# A helical minibinder against an Ideonella lysozyme inhibitor domain

The target was a C-type lysozyme inhibitor domain-containing protein from Ideonella, and the binder was a 73-residue miniprotein.

Target sequence: MNRPLLWLALAGLSFAACSGVQASSARYHCEGGLVLQADLTPRAGRVLAGQTWWAVKRLREPAVRYRDDKKIVTLAMMGRRATWQEGNGPVLNCELVQPDFPHKF

Starting binder sequence: MTEKEIEERAKELMKEIYKIRDKAAGKNPEEIKKYIAEIEQLNNEIFKLFLHYGRPDDYDYYYKQIEEIFESL

Folding the sequences together gives this model.
């Protein structure tokens, strides 16, 4: 069994391998029905917006912001809210989805 | 967790980071890499804590301190 394939099976391998830390997930529900799945570390991550993945890096400026290398998308987080912008499009207001009920029935 | 419990846990983790910074002071670059990796694991634990509780902007206080530590090494 080839162990490198196990590393590839974990989503987000390339950015997690850079720092050796595991990404933490946050899901946002945004205006217009857009869902964001953000897998983030302190330095980098990825955001699934609709059906498109964006590789992002933490901006050094104040505020918790992540942006892709080509400066097309921006995720900005404040408390339980976030904003998402693609290109020159509208800034979408987003809200963090709480973890679901652990088990219940 | 309460806001106070979250902050106390973050302070505990930050204390550990400062201890590691002190151990790393004056070491050669290869030895410092190991300490940087340890600090980054704890940095990620602080980040995870605040992200889980919907307080990513409150993490920024720790982010800045940790960046200063990395620049000092």

The site combined strands and loops. It included the target's nonpolar L40, P42, V64, M77 and M78, along with its positively charged R43, R58 and R60. The binder met this surface with its second and third helices and the loop between them.

All structures and binding effects described here were computed, and none was measured. Each step changed the binder and compared it with the baseline, the best design up to that point.

## F47->L

F47->L was expected to hurt binding greatly, and the starting design remained the baseline. In the second helix, F47 had rested against the target's L40, T41 and P42. Leucine reached the same residues, but the binder's Q41 lost its hydrogen bond to the backbone of target G20. The smaller, branched side chain probably filled this patch less well than a flat ring.

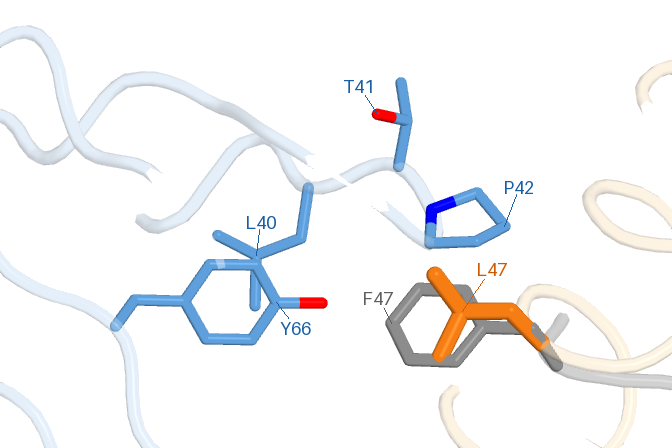
F47->L beside target L40, T41, P42 and Y66, with the old side chain gray, the new one orange and target residues blue. Only one of the repeated predictions is pictured each time, with dashes for its possible hydrogen bonds; the text follows the consensus of the predictions, so the two can differ.

## D57->E + Y59->E

With D57->E + Y59->E, the modelled interface improved, and both substitutions entered the baseline. In the third helix, E57 preserved the aspartate's contact with target M78 and its hydrogen bond to the G79 backbone. Y59 had only grazed target P42 and R58, whereas E59 formed a salt bridge with R58. The binder's P56 also gained contact with target V64 and M78, and its D60 with V64. The new charge pair was a plausible source of the gain, although neither substitution was tested alone.

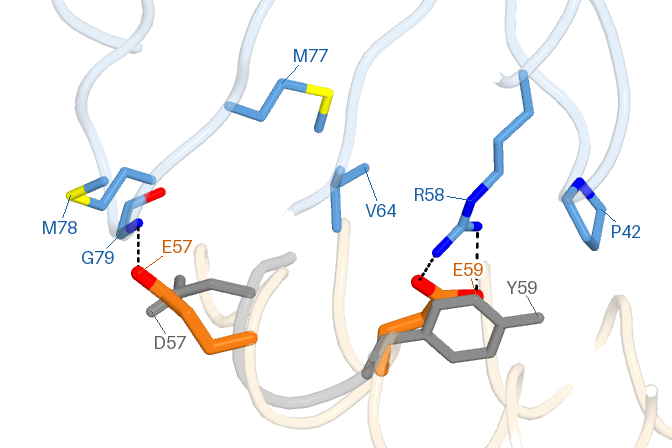
D57->E + Y59->E with target R58, V64, M78 and G79.

## H52->W + E67->Y

The modelled interface deteriorated sharply under H52->W + E67->Y, and the pair was dropped. H52 had no consistent partner, while tryptophan reached F101 in the target's C-terminal tail. Tyrosine at 67 lay against target R60 but could not reproduce the glutamate's salt bridges with R43 and R60. Losing that charge may have outweighed the new aromatic contact, though the paired change left the cause open.

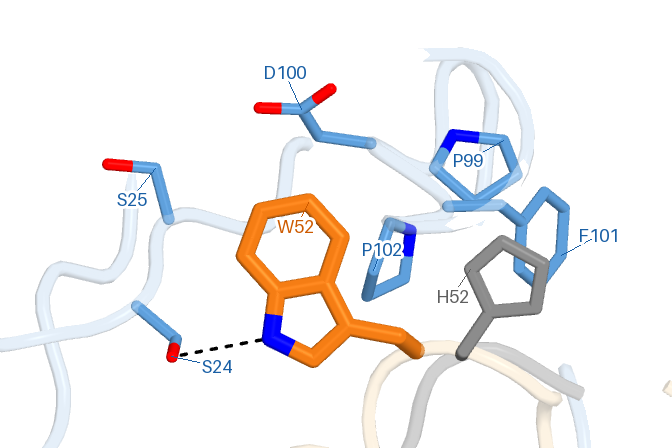
H52->W near target P99, D100, F101 and P102.

## G54->A

G54->A carried a large predicted penalty and was not kept. In the loop between the binding helices, glycine had lightly touched target G79, R80 and L96; alanine brushed only G79. The binder's D60 lost contact with target V64, and its Y63 with P42. Glycine allows backbone angles that other residues resist, so even a methyl group may have altered the turn and the seating of the third helix.

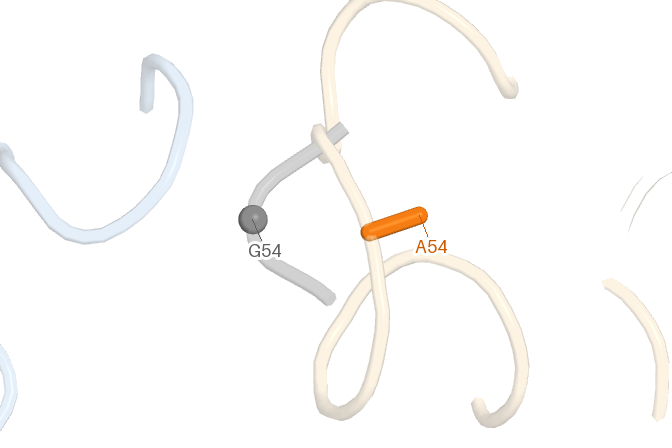
G54->A with the old binder laid onto the new pose and no target residue near enough to draw.

## L51->P

L51->P was expected to hurt severely, so leucine stayed. Late in the second helix, it had covered the target's strand residues S24 and A26. The proline variant could not be placed on the target reliably. Proline lacks the amide hydrogen needed for helical hydrogen bonding, and it probably distorted the helix as well as removing leucine's reach.

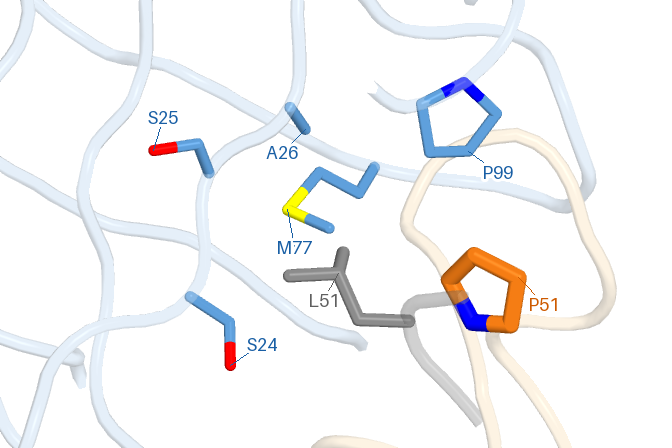
L51->P near target S24, S25 and A26, with the variant laid onto the earlier design's pose.

## E40->K + F47->M

E40->K + F47->M made the modelled interface much worse and was rejected. E40 had paired with target R43, and F47 had covered the patch around P42. The variant's position was too uncertain to assign new contacts. Lysine could have repelled the arginine, and flexible methionine may have been a poor replacement for the ring, but their effects could not be separated.

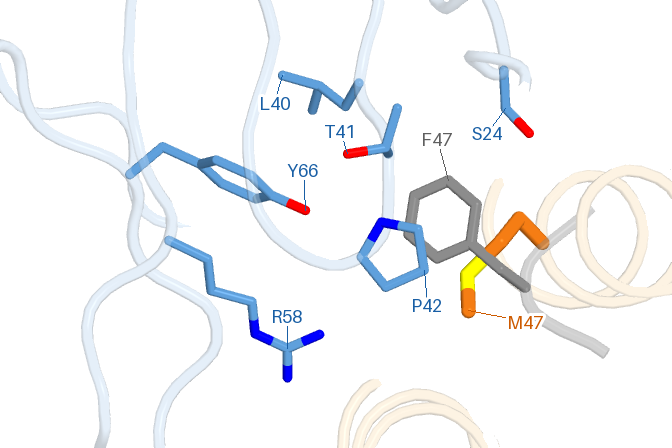
F47->M beside target L40, T41, P42 and Y66.

## Y63->F

Y63->F was expected to help, and it joined the baseline. In the third helix, tyrosine had lain against target P42 and R58. Phenylalanine held these contacts and added R43. Removing the hydroxyl may have let the ring settle more closely among the proline and the arginines' hydrocarbon stems, with no polar group to accommodate.

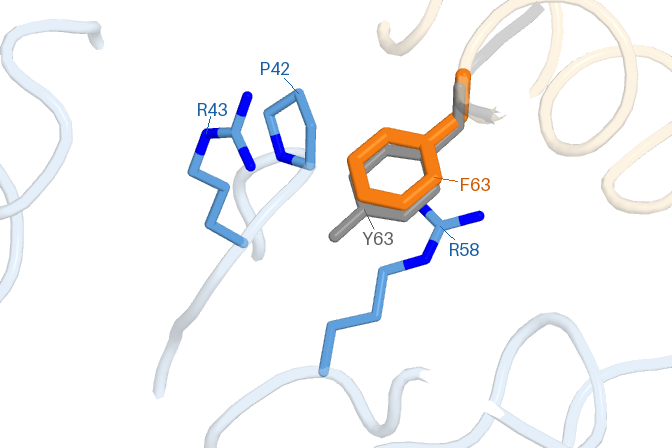
Y63->F among target P42, R43 and R58.

## D60->A

D60->A left the modelled interface essentially unchanged, and the baseline retained aspartate. D60 had formed a salt bridge with target R58 and touched V64, whereas alanine only skimmed R58, P62 and V64. The bridge appeared dispensable, perhaps because the binder's E59 also paired with R58, or because alanine's preference for helices offset the loss.

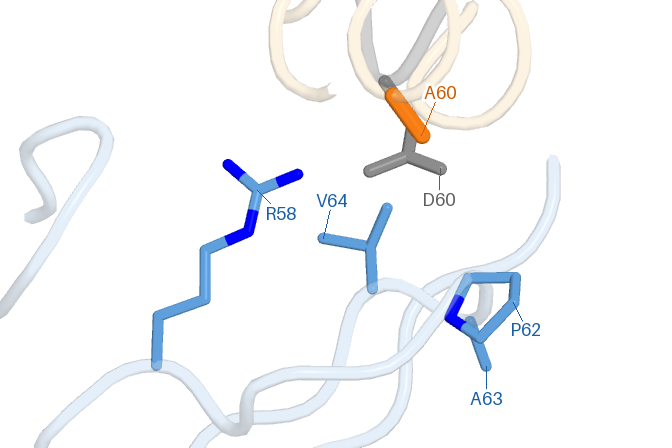
D60->A near target R58, P62 and V64.

## E67->W

After E67->W, the modelled interface deteriorated greatly, and the substitution was discarded. Tryptophan leaned on target R60 but gave up the salt bridges with R43 and R60. The binder also lost packing from E40 to target R43, from L51 to S24 and from F63 to P42. Together with the earlier tyrosine variant, this suggested that aromatic bulk could not replace a negative charge between these arginines.

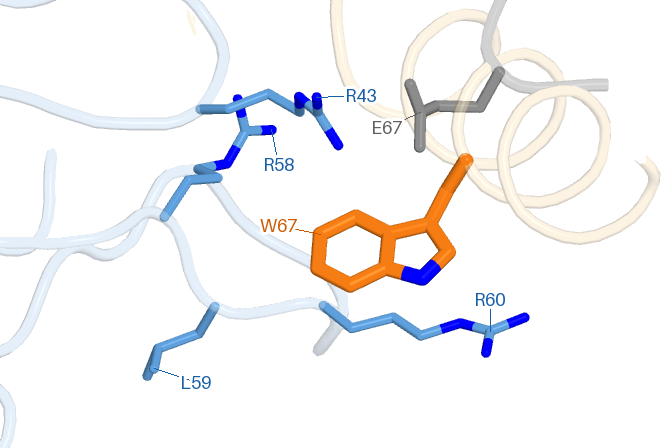
E67->W beside target R43, R58 and R60.

## N43->L + H52->Q

N43->L + H52->Q was expected to do considerable harm and was not carried forward. In this baseline, the binder's N43 touched target P42 and its H52 touched F101, both from the second helix. The variant had no dependable modelled placement. One substitution removed a polar amide and the other a ring, but the contacts could not show which mattered.

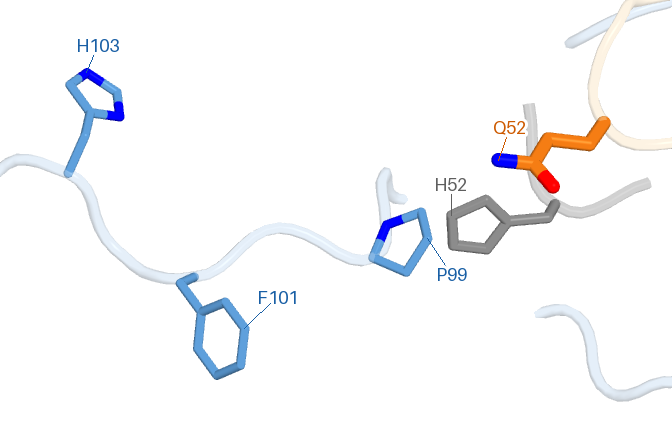
H52->Q near target P99, F101 and H103.

## E40->L

E40->L was expected neither to help nor to hurt appreciably, and glutamate was retained. Its packing and salt bridge with target R43 gave way to glancing leucine contacts with L10, S19, V21 and R43. The binder's F63 lost contact with target P42, but its N43 gained a hydrogen bond to R43, possibly compensating for the missing bridge.

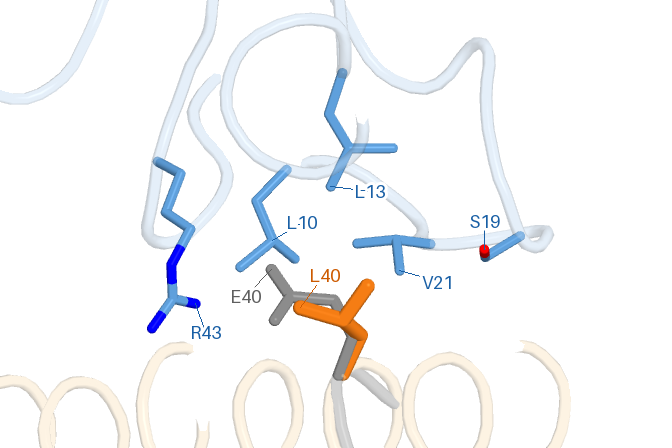
E40->L near target L10, S19, V21 and R43, with the old binder laid onto the new pose.

## P56->Y

The modelled interface suffered heavily from P56->Y, so proline remained. At the start of the third helix, it had nestled against target V64, M77, M78 and G79. Tyrosine gained a hydrogen bond to target Y28 but no longer reached M78. The new bond apparently could not repay the loss of proline's compact fit, and perhaps of its rigid backbone.

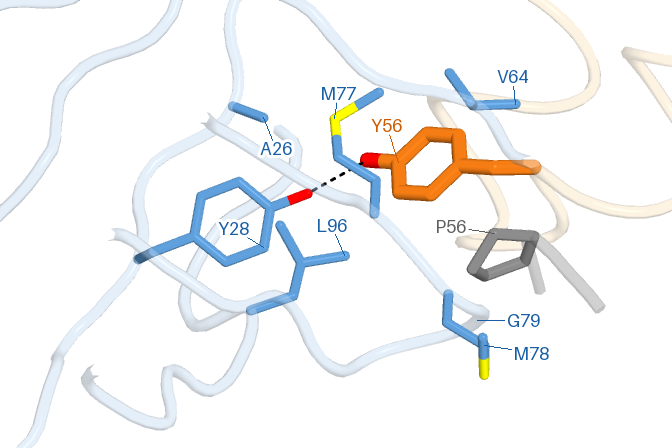
P56->Y among target Y28, V64, M77, M78 and G79.

## F70->L

F70->L improved the modelled interface and was added to the baseline. Near the end of the third helix, phenylalanine had pressed against target R43, which leucine scarcely reached. The binder's E40 also stopped packing against R43, although their salt bridge survived. These reduced contacts did not explain the gain; leucine may simply have suited the helix better.

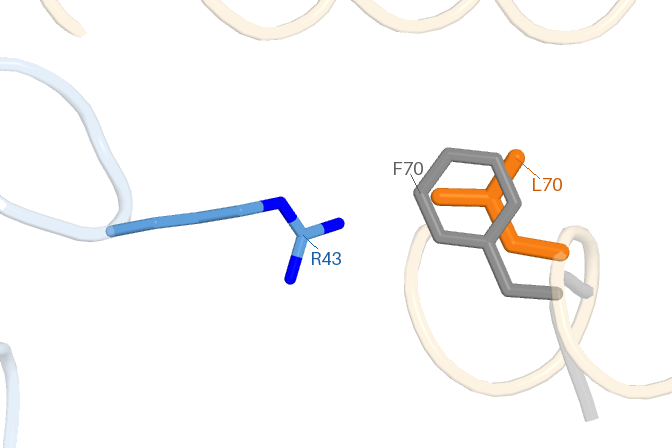
F70->L beside target R43.

## E40->A + P56->L

A steep decline in predicted binding followed E40->A + P56->L, and neither substitution was kept. A40 lost the salt bridge with target R43 and found no stable partner. Of proline's neighbors on the target, L56 retained only V64. The binder moved: its N43 and N44 left target P42, and its F47 traded an existing contact with Y66 for S24. Earlier single substitutions made position 56 the likelier cause, without proving it.

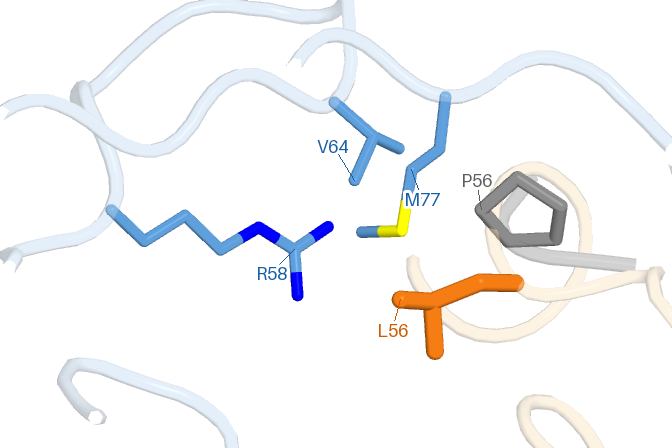
P56->L near target R58, V64 and M77, with the old binder laid onto the new pose.

## K48->Y

K48->Y was expected to hurt substantially and was set aside. Lysine in the second helix had only brushed target S24, while tyrosine lay against S24 and the tail residues H103 and F105. The binder's L49 also reached F105. However, its N44 exchanged packing with target V21 and P42 for Q22, and its F47 exchanged Y66 for S24. Engaging the tail seemed to come at the expense of the central fit.

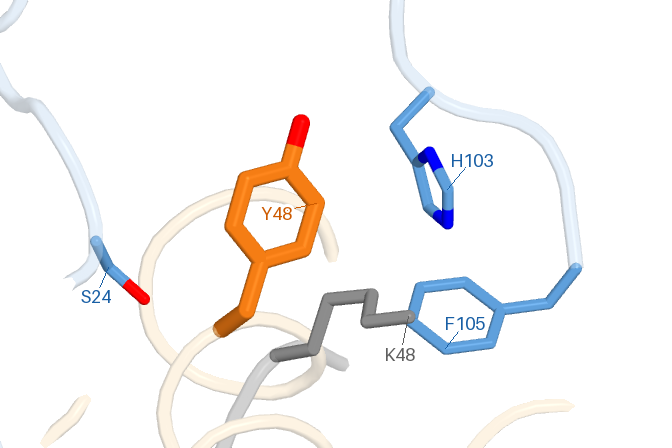
K48->Y beside target S24, H103 and F105.

## K48->M + F63->Y

K48->M + F63->Y caused the modelled interface to deteriorate markedly, leaving the baseline as it was. M48 reached target H103 and F105, and the binder's L49 again met F105, while its L51 lost S24 and A26. Restoring tyrosine at 63 removed the ring's contact with target R43. Both substitutions could have contributed, since one echoed the previous tail contacts and the other reversed an earlier gain.

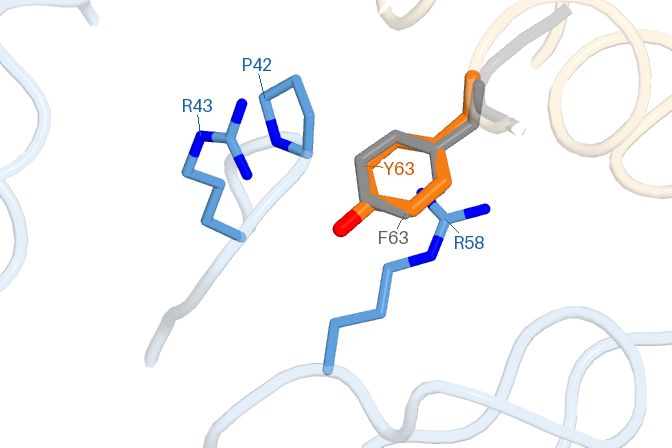
F63->Y among target P42, R43 and R58.

## G54->Q + E57->V

G54->Q + E57->V was expected to hurt badly and was not adopted. Q54 stayed in faint contact with target G79 and R80, but V57 lost glutamate's contact with M78 and its hydrogen bond to G79. The binder changed position, bringing its D60 against target P62 and pulling its P56 away from V64, M77 and M78. An altered turn, valine's poor fit to helices, or both could have unseated this region.

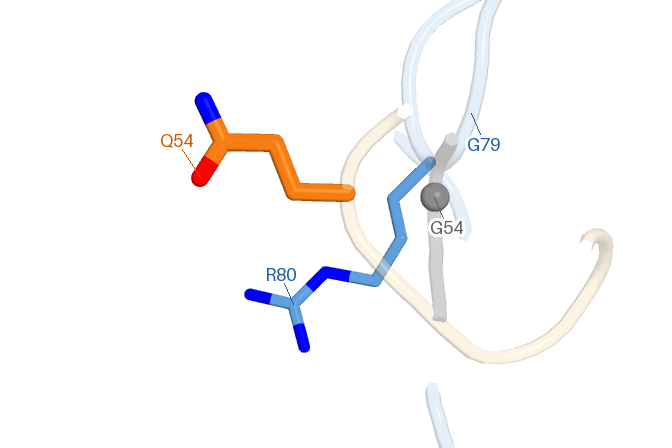
G54->Q near target G79 and R80, with the old binder laid onto the new pose.

## K48->L

With K48->L the modelled interface deteriorated, though less than with the other position 48 variants, and lysine stayed. Leucine made firmer contact with target S24, but the binder's L51 lost S24 and A26. The binder's M1 and R9 also reached target F105, with R9 hydrogen bonding to its backbone. Once more, tail contacts accompanied losses at the main site, suggesting that a more hydrophobic residue here encouraged a less favorable arrangement.

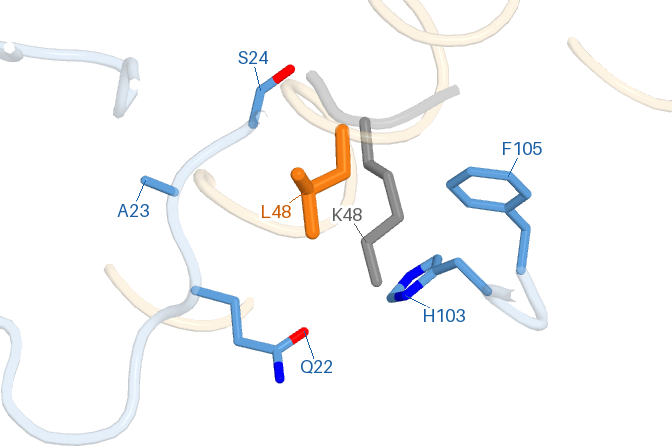
K48->L near target S24, H103 and F105.

## The resulting design

The best design carried D57->E + Y59->E + Y63->F + F70->L. It was predicted to bind far better than the starting design, and its interface was modelled with confidence.

Final binder sequence: MTEKEIEERAKELMKEIYKIRDKAAGKNPEEIKKYIAEIEQLNNEIFKLFLHYGRPEDEDYYFKQIEEILESL

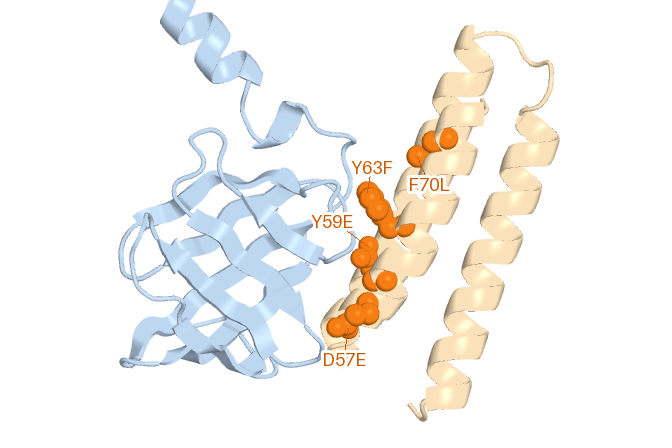
The whole final complex, with the target pale blue, the binder pale orange and side chains that differ from the start shown as orange spheres.

## What the target wanted from a binder

The predictions favored a closely fitted nonpolar center. Binder F47 covered target L40, T41, P42 and Y66, while F63, preferred to tyrosine, lay against P42, R43 and R58. Binder L51 covered S24 and A26, and compact P56 fitted against V64, M77, M78 and G79, just after a turn that favored glycine at 54. The binder's N43 and N44 also met target P42, though neither was varied alone.

Around this center, the predictions favored acidic side chains, most clearly binder E67 between target R43 and R60. Binder E57, bonded to the target's G79 backbone, and E59, paired with R58, were favored as a pair. The salt bridges from binder E40 and D60 could each be given up with little predicted effect, and leucine was preferred to phenylalanine at 70.

The changes to avoid, by these predictions, were a smaller side chain at 47, proline at 51, replacement of G54 or P56, and an aromatic residue at 67. Hydrophobic replacements for K48 were also disfavored, despite their added contacts with the target's tail.